Redesigning a nanobody against a DUF6894 protein

The target was a DUF6894 domain-containing protein from Aurantimonadaceae.

Target sequence: MPRYYFDIEDQDDLSRDDTGIECTSRDAIRNAAVDALPDLARDLILGDEHHTIVVLVRDETGRKIYRASLTVDAAWLDGPER

Starting nanobody, numbered sequentially along the chain: EVQLVESGGGLVQPGGSLTLSCAASGFTISVFLMAWYRQAPGKKRELVAGIGVYGRTSYMDSVKGRFTISRDNAKNSVYLQMNSLRAEDTAVYYCAARHIFARGGKFYWGQGTLVTVSS

Here is the predicted structure of the unmutated complex.
């Protein structure tokens, strides 16, 4: 049963997944990584106008095989910009 | 082998306090949602408190303001501080863990620790 490891990068912080979960398809890997991003954003993006959260998926050999990210990029539009 | 071991239960008078501990072994809790559940005799197991990977907490209404969940990833442990205890809090308390990326996946469960609140 293939096992995959889902690390969380939040700016300079890395939360390493030493346990992993079993995934039986590439769709299962994508869904696991992408579906977690809204929940992570709720916990990590607390009013920031510029913030990126990354999920990196590794296989059992340590090879990075999938990446999903969520970015907040917000700005006021009624101020001067140069 | 994944294990969760609760401790700190016991007999306490109404209005008293207890601290429950849950030590995890065989895995690191760093990417796990951690929770405390309880089950009173004749009742369904119910979620008492949860704590996310980065510390966001949630509580059932009847324990808000009295119970505090916390996690210490360096000690691979989760705690439940229970204050102002009531007879209704009498139950077996279970530590539970779910890999945050295994949405809809199974929880790992501890063996439980008994809390009795009685005069």
């Amino acid at each position: 049963m293939p096992r995959y490891y889902f690390d969380i990068e939040d700016q300079d912080d890395l939360s390493r997944d030493d346990t992993g979960i079993e995934c039986t398809s590439r769709d299962a890997i994508r869904n696991a990584a992408v579906d977690a991003l809204p929940d992570l954003a709720r916990d990590l993006i607390l009013g920031d106008e510029h913030h990126t959260i990354v999920v990196l998926v590794r296989d059992e050999t340590g090879r990075k095989i999938y990446r999903a990210s969520l970015t907040v990029d917000a700005a006021w539009l009624d101020g001067p910009e140069r | 082998e994944v294990q969760l071991v609760e401790s700190g239960g016991g007999l306490v008078q109404p209005g008293g306090s207890l601290t429950l501990s849950c030590a995890a072994s065989g895995f690191t809790i760093s990417v796990f949602l951690m929770a405390w559940y309880r089950q009173a005799p004749g009742k369904k197991r119910e979620l008492v408190a949860g704590i996310g990977v980065y510390g966001r907490t949630s509580y059932m209404d009847s324990v808000k303001g009295r119970f505090t969940i916390s996690r210490d990833n360096a000690k691979n442990s989760v705690y439940l501080q229970m204050n102002s205890l009531r007879a209704e809090d009498t139950a077996v308390y279970y530590c539970a863990a779910r890999h945050i990326f295994a949405r809809g996946g199974k929880f790992y469960w501890g063996q439980g620790t008994l809390v009795t609140v009685s005069s």

Every structure and outcome here was computed rather than measured.

With binder valine 31 changed to asparagine and tyrosine 54 to phenylalanine, the predicted hold on the target loosened. Both positions lost contact with target Ser15, phenylalanine lacking the hydroxyl for tyrosine's hydrogen bond. Binder Ser30 also let go of the target's Arg16 backbone. The starting design remained the parent sequence, the best so far and the basis for the next variant.

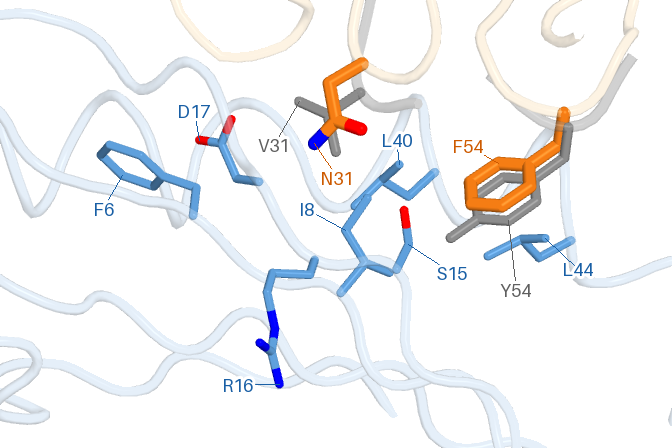
Binder valine 31 to asparagine and tyrosine 54 to phenylalanine near target Ser15 and Leu44, with old side chains gray, new ones orange and target residues blue. The close-ups each come from a single predicted structure, whose polar contacts are dashed; some don't hold up in repeat predictions, and the text doesn't count them.

The bottom line on serine 58 to asparagine and lysine 106 to tyrosine was essentially unchanged predicted binding. Neither binder position touched the target steadily, before or after. Binder Arg103 lost its salt bridge to target Asp39, suggesting that this pairing was dispensable. Neither substitution was kept.

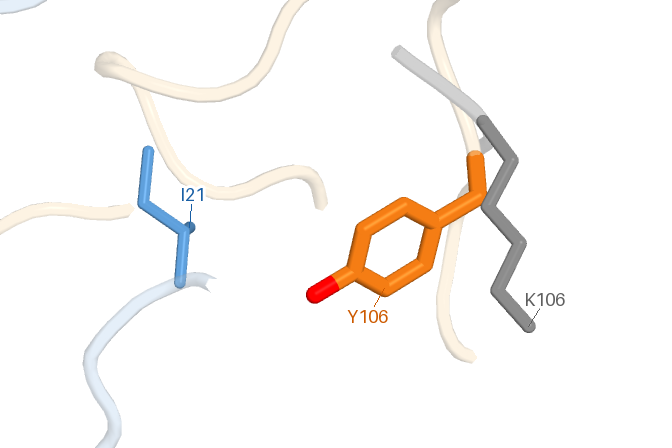
Binder lysine 106 to tyrosine, shown with target Ile21.

Modeling suggested that histidine 99 to asparagine with phenylalanine 101 to valine loosened binding. In the parent sequence, His99 hydrogen-bonded to target Asp17, while Phe101 nestled among the target's hydrophobic Phe6, Ile8, Ala33, Ala36 and Val55. Valine may have been too small there, though the variant could not be placed reliably.

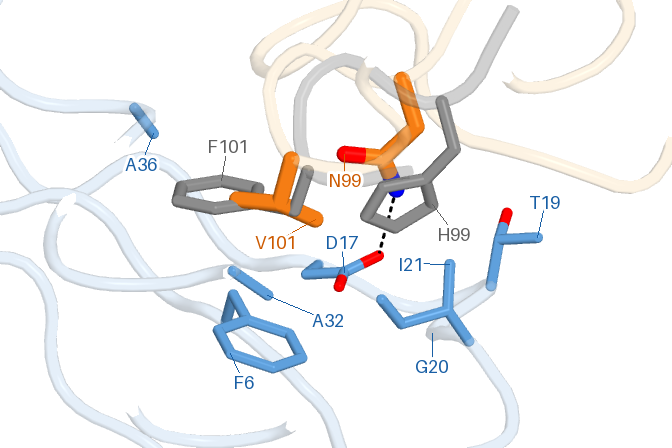
Binder histidine 99 to asparagine and phenylalanine 101 to valine near target Asp17 and Phe6.

The variant with valine 31 to serine and phenylalanine 101 to methionine fell far below the parent sequence in predicted binding. No dependable pose emerged. Serine offered less surface for target Ser15 and Asp17, and flexible methionine was plausibly a poor replacement for a flat, rigid ring.

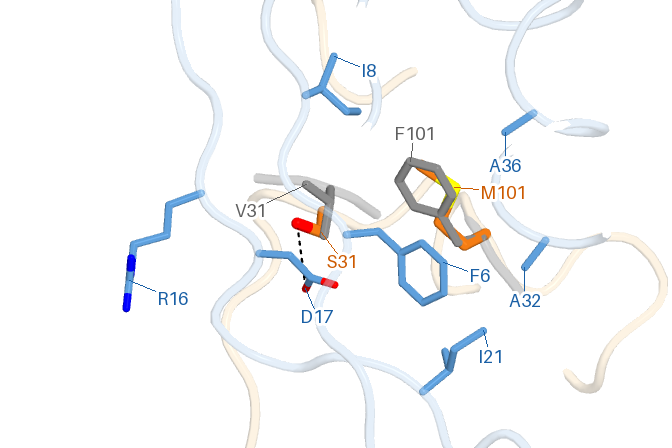
Binder valine 31 to serine and phenylalanine 101 to methionine near target Asp17 and Phe6.

With phenylalanine 32 to serine and phenylalanine 101 to leucine, the computed hold weakened greatly, and the binder's placement became uncertain. The substitutions removed the aromatic rings lying against target Thr19 and the hydrophobic patch around target Phe6, so either could have been responsible.

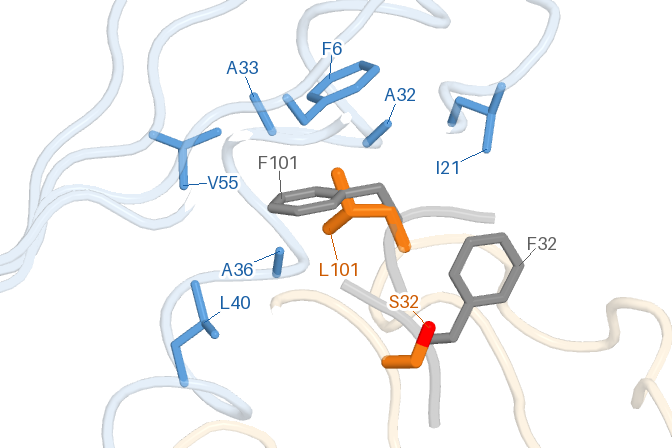
Binder phenylalanine 32 to serine and phenylalanine 101 to leucine, with target Phe6 and Val55.

For serine 30 to phenylalanine with phenylalanine 101 to leucine, the upshot was much poorer predicted binding, without a trustworthy pose. Binder Ser30 had hydrogen-bonded to the target's Arg16 backbone, which a phenylalanine side chain cannot do. Leucine's reappearance hinted that hydrophobicity alone was insufficient at 101.

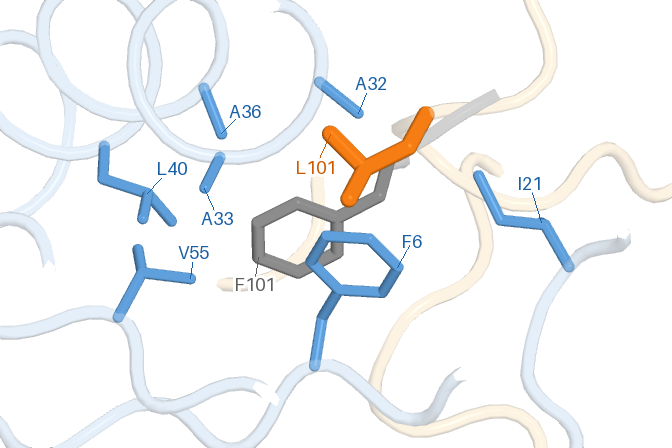
Binder phenylalanine 101 to leucine near target Phe6, Ala36 and Val55.

The modeled complex indicated that threonine 28 to lysine with histidine 99 to asparagine weakened binding. Binder Lys28 gained a salt bridge to target Asp18, but Asn99 lost histidine's hydrogen bond to target Asp17 and only grazed target Gly20 and Ile21. Binder Arg56 also lost its salt bridge to target Asp43. The losses apparently outweighed the gains.

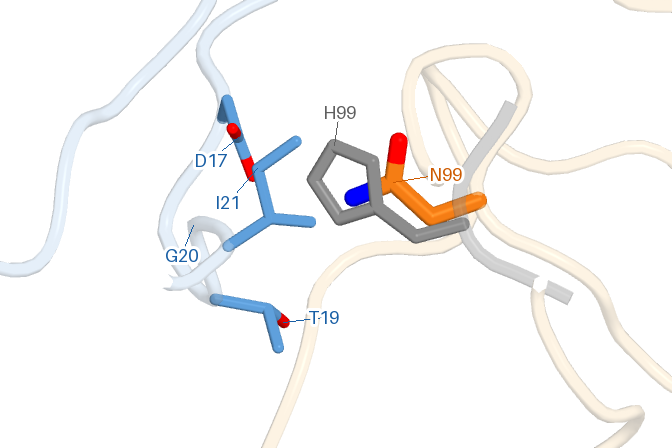
Binder histidine 99 to asparagine near target Asp17, Gly20 and Ile21.

Histidine 99 to threonine with arginine 103 to tyrosine underperformed the parent sequence in the predictions. Threonine may have been too short to reach target Asp17, and tyrosine lacked arginine's charge for target Asp39, but the pose was too uncertain to tell.

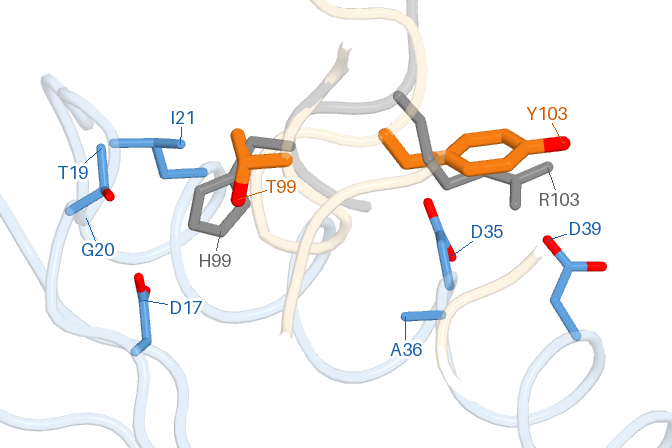
Binder histidine 99 to threonine and arginine 103 to tyrosine, laid onto the parent sequence's pose near target Asp17 and Asp39.

With histidine 99 to serine and phenylalanine 101 to methionine, the predicted grip slackened sharply. No convincing arrangement was found, perhaps because the binder's CDR3 loop had given up the rings that met both the target's Asp17 loop and its hydrophobic patch.

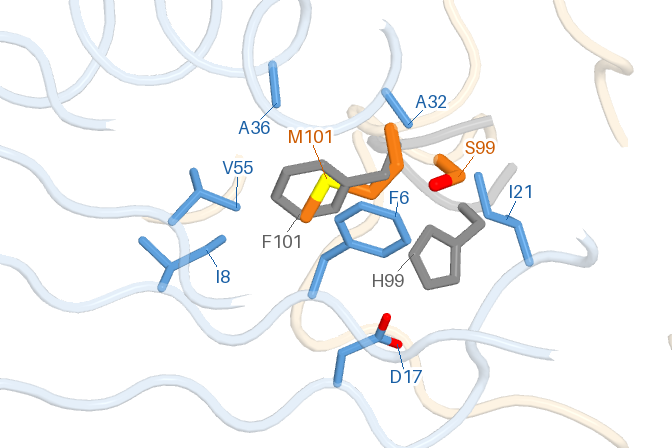
Binder histidine 99 to serine and phenylalanine 101 to methionine near target Asp17 and Phe6.

The net result of threonine 28 to tyrosine and phenylalanine 101 to methionine was poorer predicted binding. Binder Thr28 had only brushed target Asp18 and Thr19, making the loss of the well-packed Phe101 the likelier cause, although the variant's contacts remained unresolved.

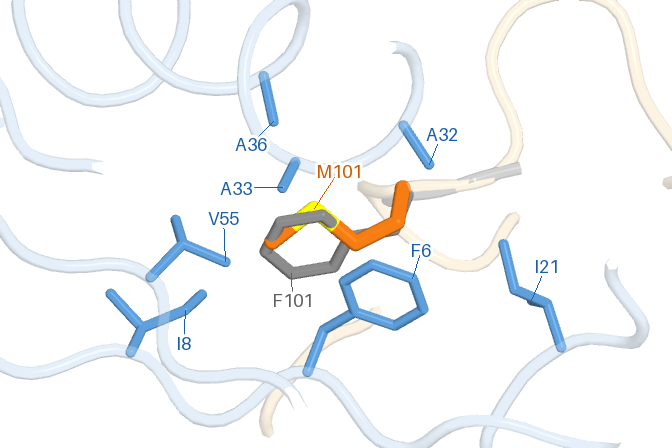
Binder phenylalanine 101 to methionine near target Phe6, Ile8 and Val55.

The model suggested that serine 30 to arginine with arginine 103 to histidine tightened binding. Binder Arg30 traded serine's bond to the target's Arg16 backbone for packing and a hydrogen bond with target Ser15. Binder His103 gave up the salt bridge to target Asp39 but lay against the target helix at Ala32, Asp35 and Ala36, hydrogen-bonding to the Ala32 backbone. A compact ring may suit that alanine-lined surface. Both substitutions entered the parent sequence.

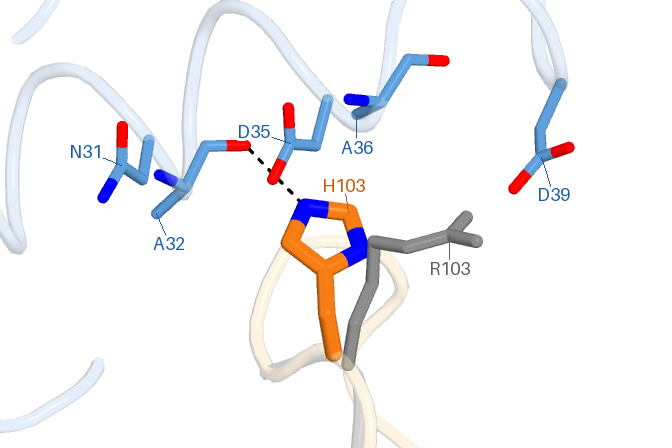
Binder arginine 103 to histidine near target Ala32, Asp35, Ala36 and Asp39.

Tyrosine 54 to isoleucine with glycine 55 to threonine trailed the new parent sequence in predicted binding. Binder Tyr54 had spanned target Asp10, Leu40, Asp43 and Leu44, whereas isoleucine reached only Leu44. Binder position 55 still just skimmed target Asp43, pointing to the lost ring as the likelier problem.

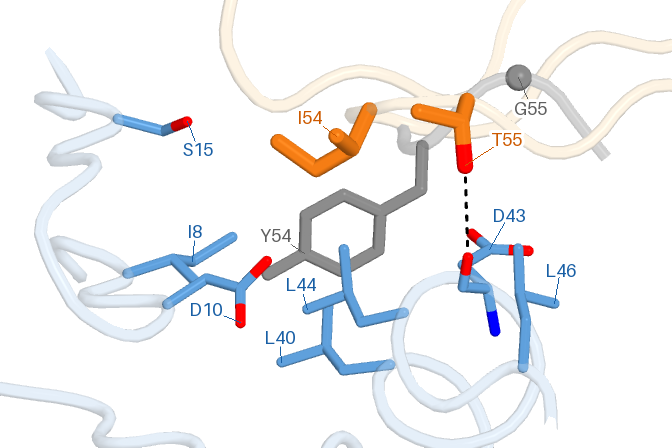
Binder tyrosine 54 to isoleucine and glycine 55 to threonine near target Leu40, Asp43 and Leu44.

With threonine 28 to valine and phenylalanine 101 to leucine, the modeled hold became far looser, and no credible pose remained. Valine lacked the hydroxyl of binder Thr28, which by then hydrogen-bonded to target Asp18, and leucine again may have fitted the hydrophobic patch poorly.

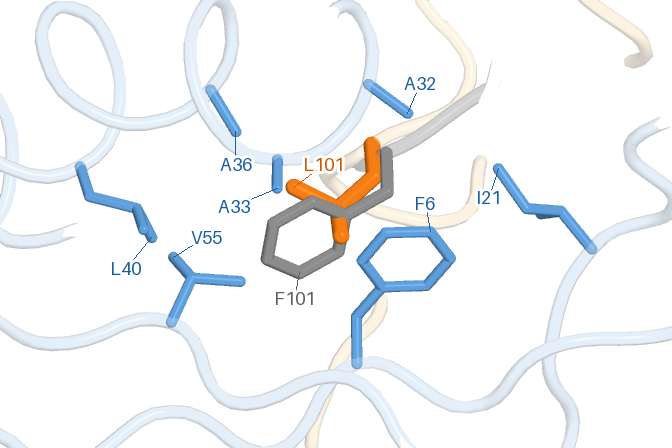
Binder phenylalanine 101 to leucine near target Phe6, Ala33 and Val55.

On balance, glycine 52 to histidine with arginine 56 to lysine left predicted binding about the same. Binder His52 gained a hydrogen bond to target Asp43, while Lys56 still touched that aspartate but lost arginine's contacts with target Arg42. Gains and losses may have canceled, and neither substitution was retained.

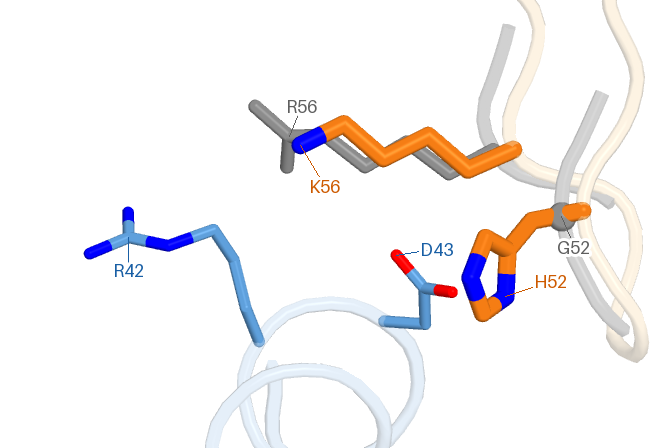
Binder glycine 52 to histidine and arginine 56 to lysine near target Arg42 and Asp43.

The computed complex suggested that valine 31 to proline with phenylalanine 32 to asparagine greatly weakened binding. Binder Pro31 still rested on target Asp17, but Asn32 lost phenylalanine's contact with target Thr19. That alone hardly explained so large a drop; proline may also have strained the binder's CDR1 loop.

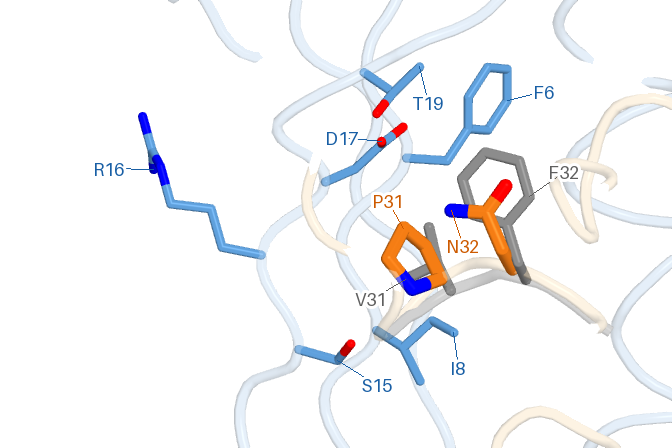
Binder valine 31 to proline and phenylalanine 32 to asparagine near target Asp17 and Thr19.

Valine 31 to threonine with isoleucine 100 to methionine outperformed the parent sequence in predicted binding. Binder Thr31 touched target Asp17 more lightly than valine had, but Met100 kept isoleucine's contact with target Leu40 and added target Ile8, plausibly through its longer reach. Binder Arg56 also regained a salt bridge to target Asp43. Both substitutions were carried forward.

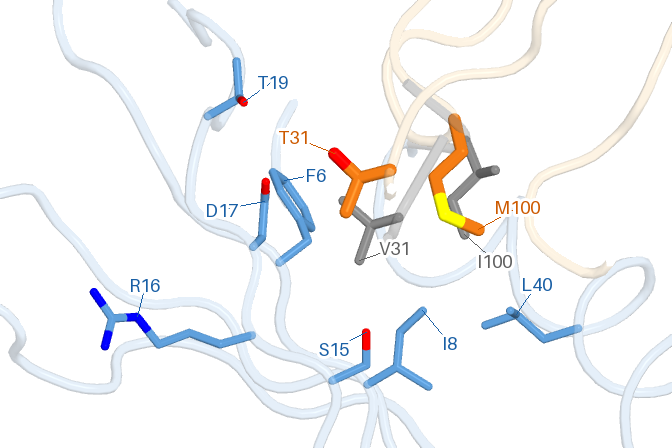
Binder valine 31 to threonine and isoleucine 100 to methionine near target Ile8, Asp17 and Leu40.

With threonine 28 to serine and phenylalanine 107 to glycine, the predicted hold tightened. The contacts did not explain why: binder position 28 still only grazed target Thr19, position 107 had no stable contact either way, and binder Met100 slipped off target Leu40. This variant became the parent sequence.

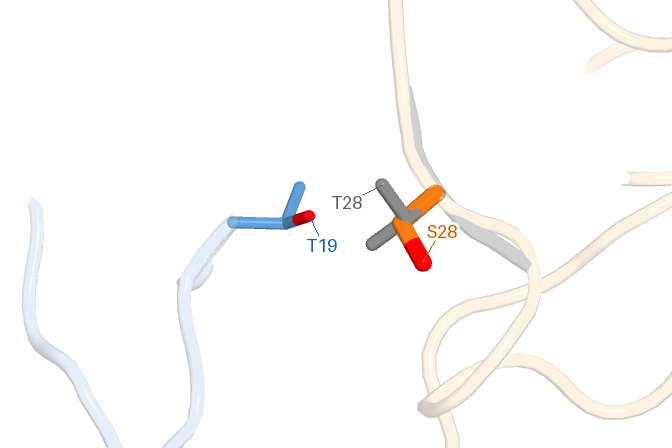
Binder threonine 28 to serine near target Thr19.

The verdict on tyrosine 54 to glycine with arginine 56 to lysine was poorer predicted binding. Binder Gly54 made a backbone hydrogen bond to target Asp43 but had no side chain to cover target Leu40 and Leu44. Binder Lys56 also lost arginine's salt bridge to that aspartate. Neither substitution was adopted.

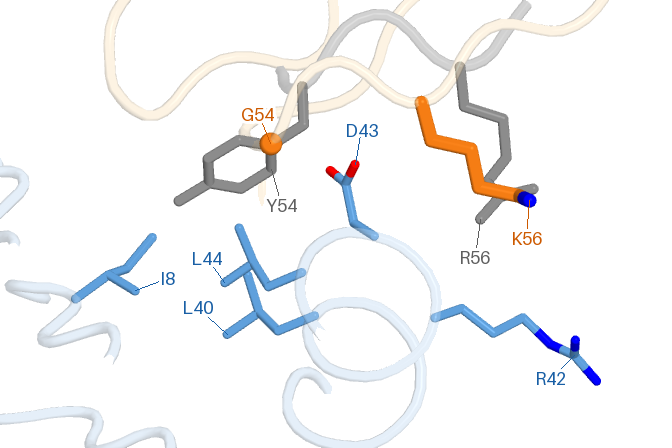
Binder tyrosine 54 to glycine and arginine 56 to lysine near target Leu40, Asp43 and Leu44.

The best design overall carried Ser28, Arg30, Thr31, Met100, His103 and Gly107. It had a confidently modeled interface and was predicted to bind far better than the starting nanobody.

Final sequence: EVQLVESGGGLVQPGGSLTLSCAASGFSIRTFLMAWYRQAPGKKRELVAGIGVYGRTSYMDSVKGRFTISRDNAKNSVYLQMNSLRAEDTAVYYCAARHMFAHGGKGYWGQGTLVTVSS

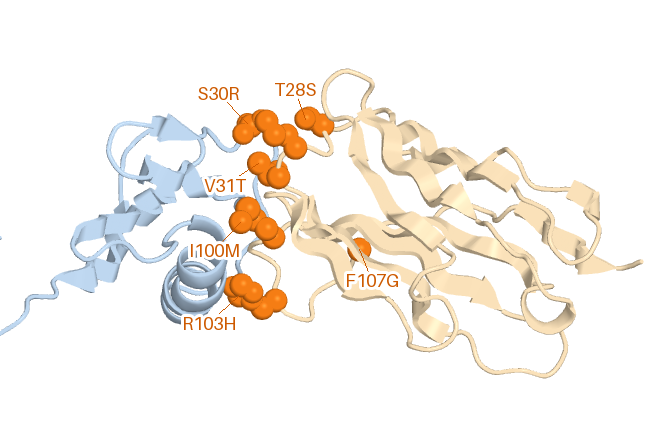
The final complex, with the target pale blue, the binder pale orange and side chains that differ from the start as orange spheres.

The predictions favored a binder that kept its rings at the interface: Phe101 in the target's hydrophobic patch, His99 hydrogen-bonded to target Asp17, Tyr54 across target Leu40 and Leu44, and Phe32 against target Thr19. Every variant that replaced one of these fared worse, although substitutions always came in pairs and none was tested alone.

Around that core, the predictions favored a long, positively charged side chain at binder position 30, where arginine ultimately engaged target Ser15, Arg16 and Asp18. They also favored a flexible hydrophobic one at binder position 100, reaching target Ile8, and a compact polar ring at 103, against the target helix. Binder Arg56 paired with target Asp43, but salt bridges alone were a poor guide to outcomes. The predictions argued against aliphatic replacements at binder position 101, small polar residues at 99 or 32, a smaller side chain at 54 and, more tentatively, proline at 31.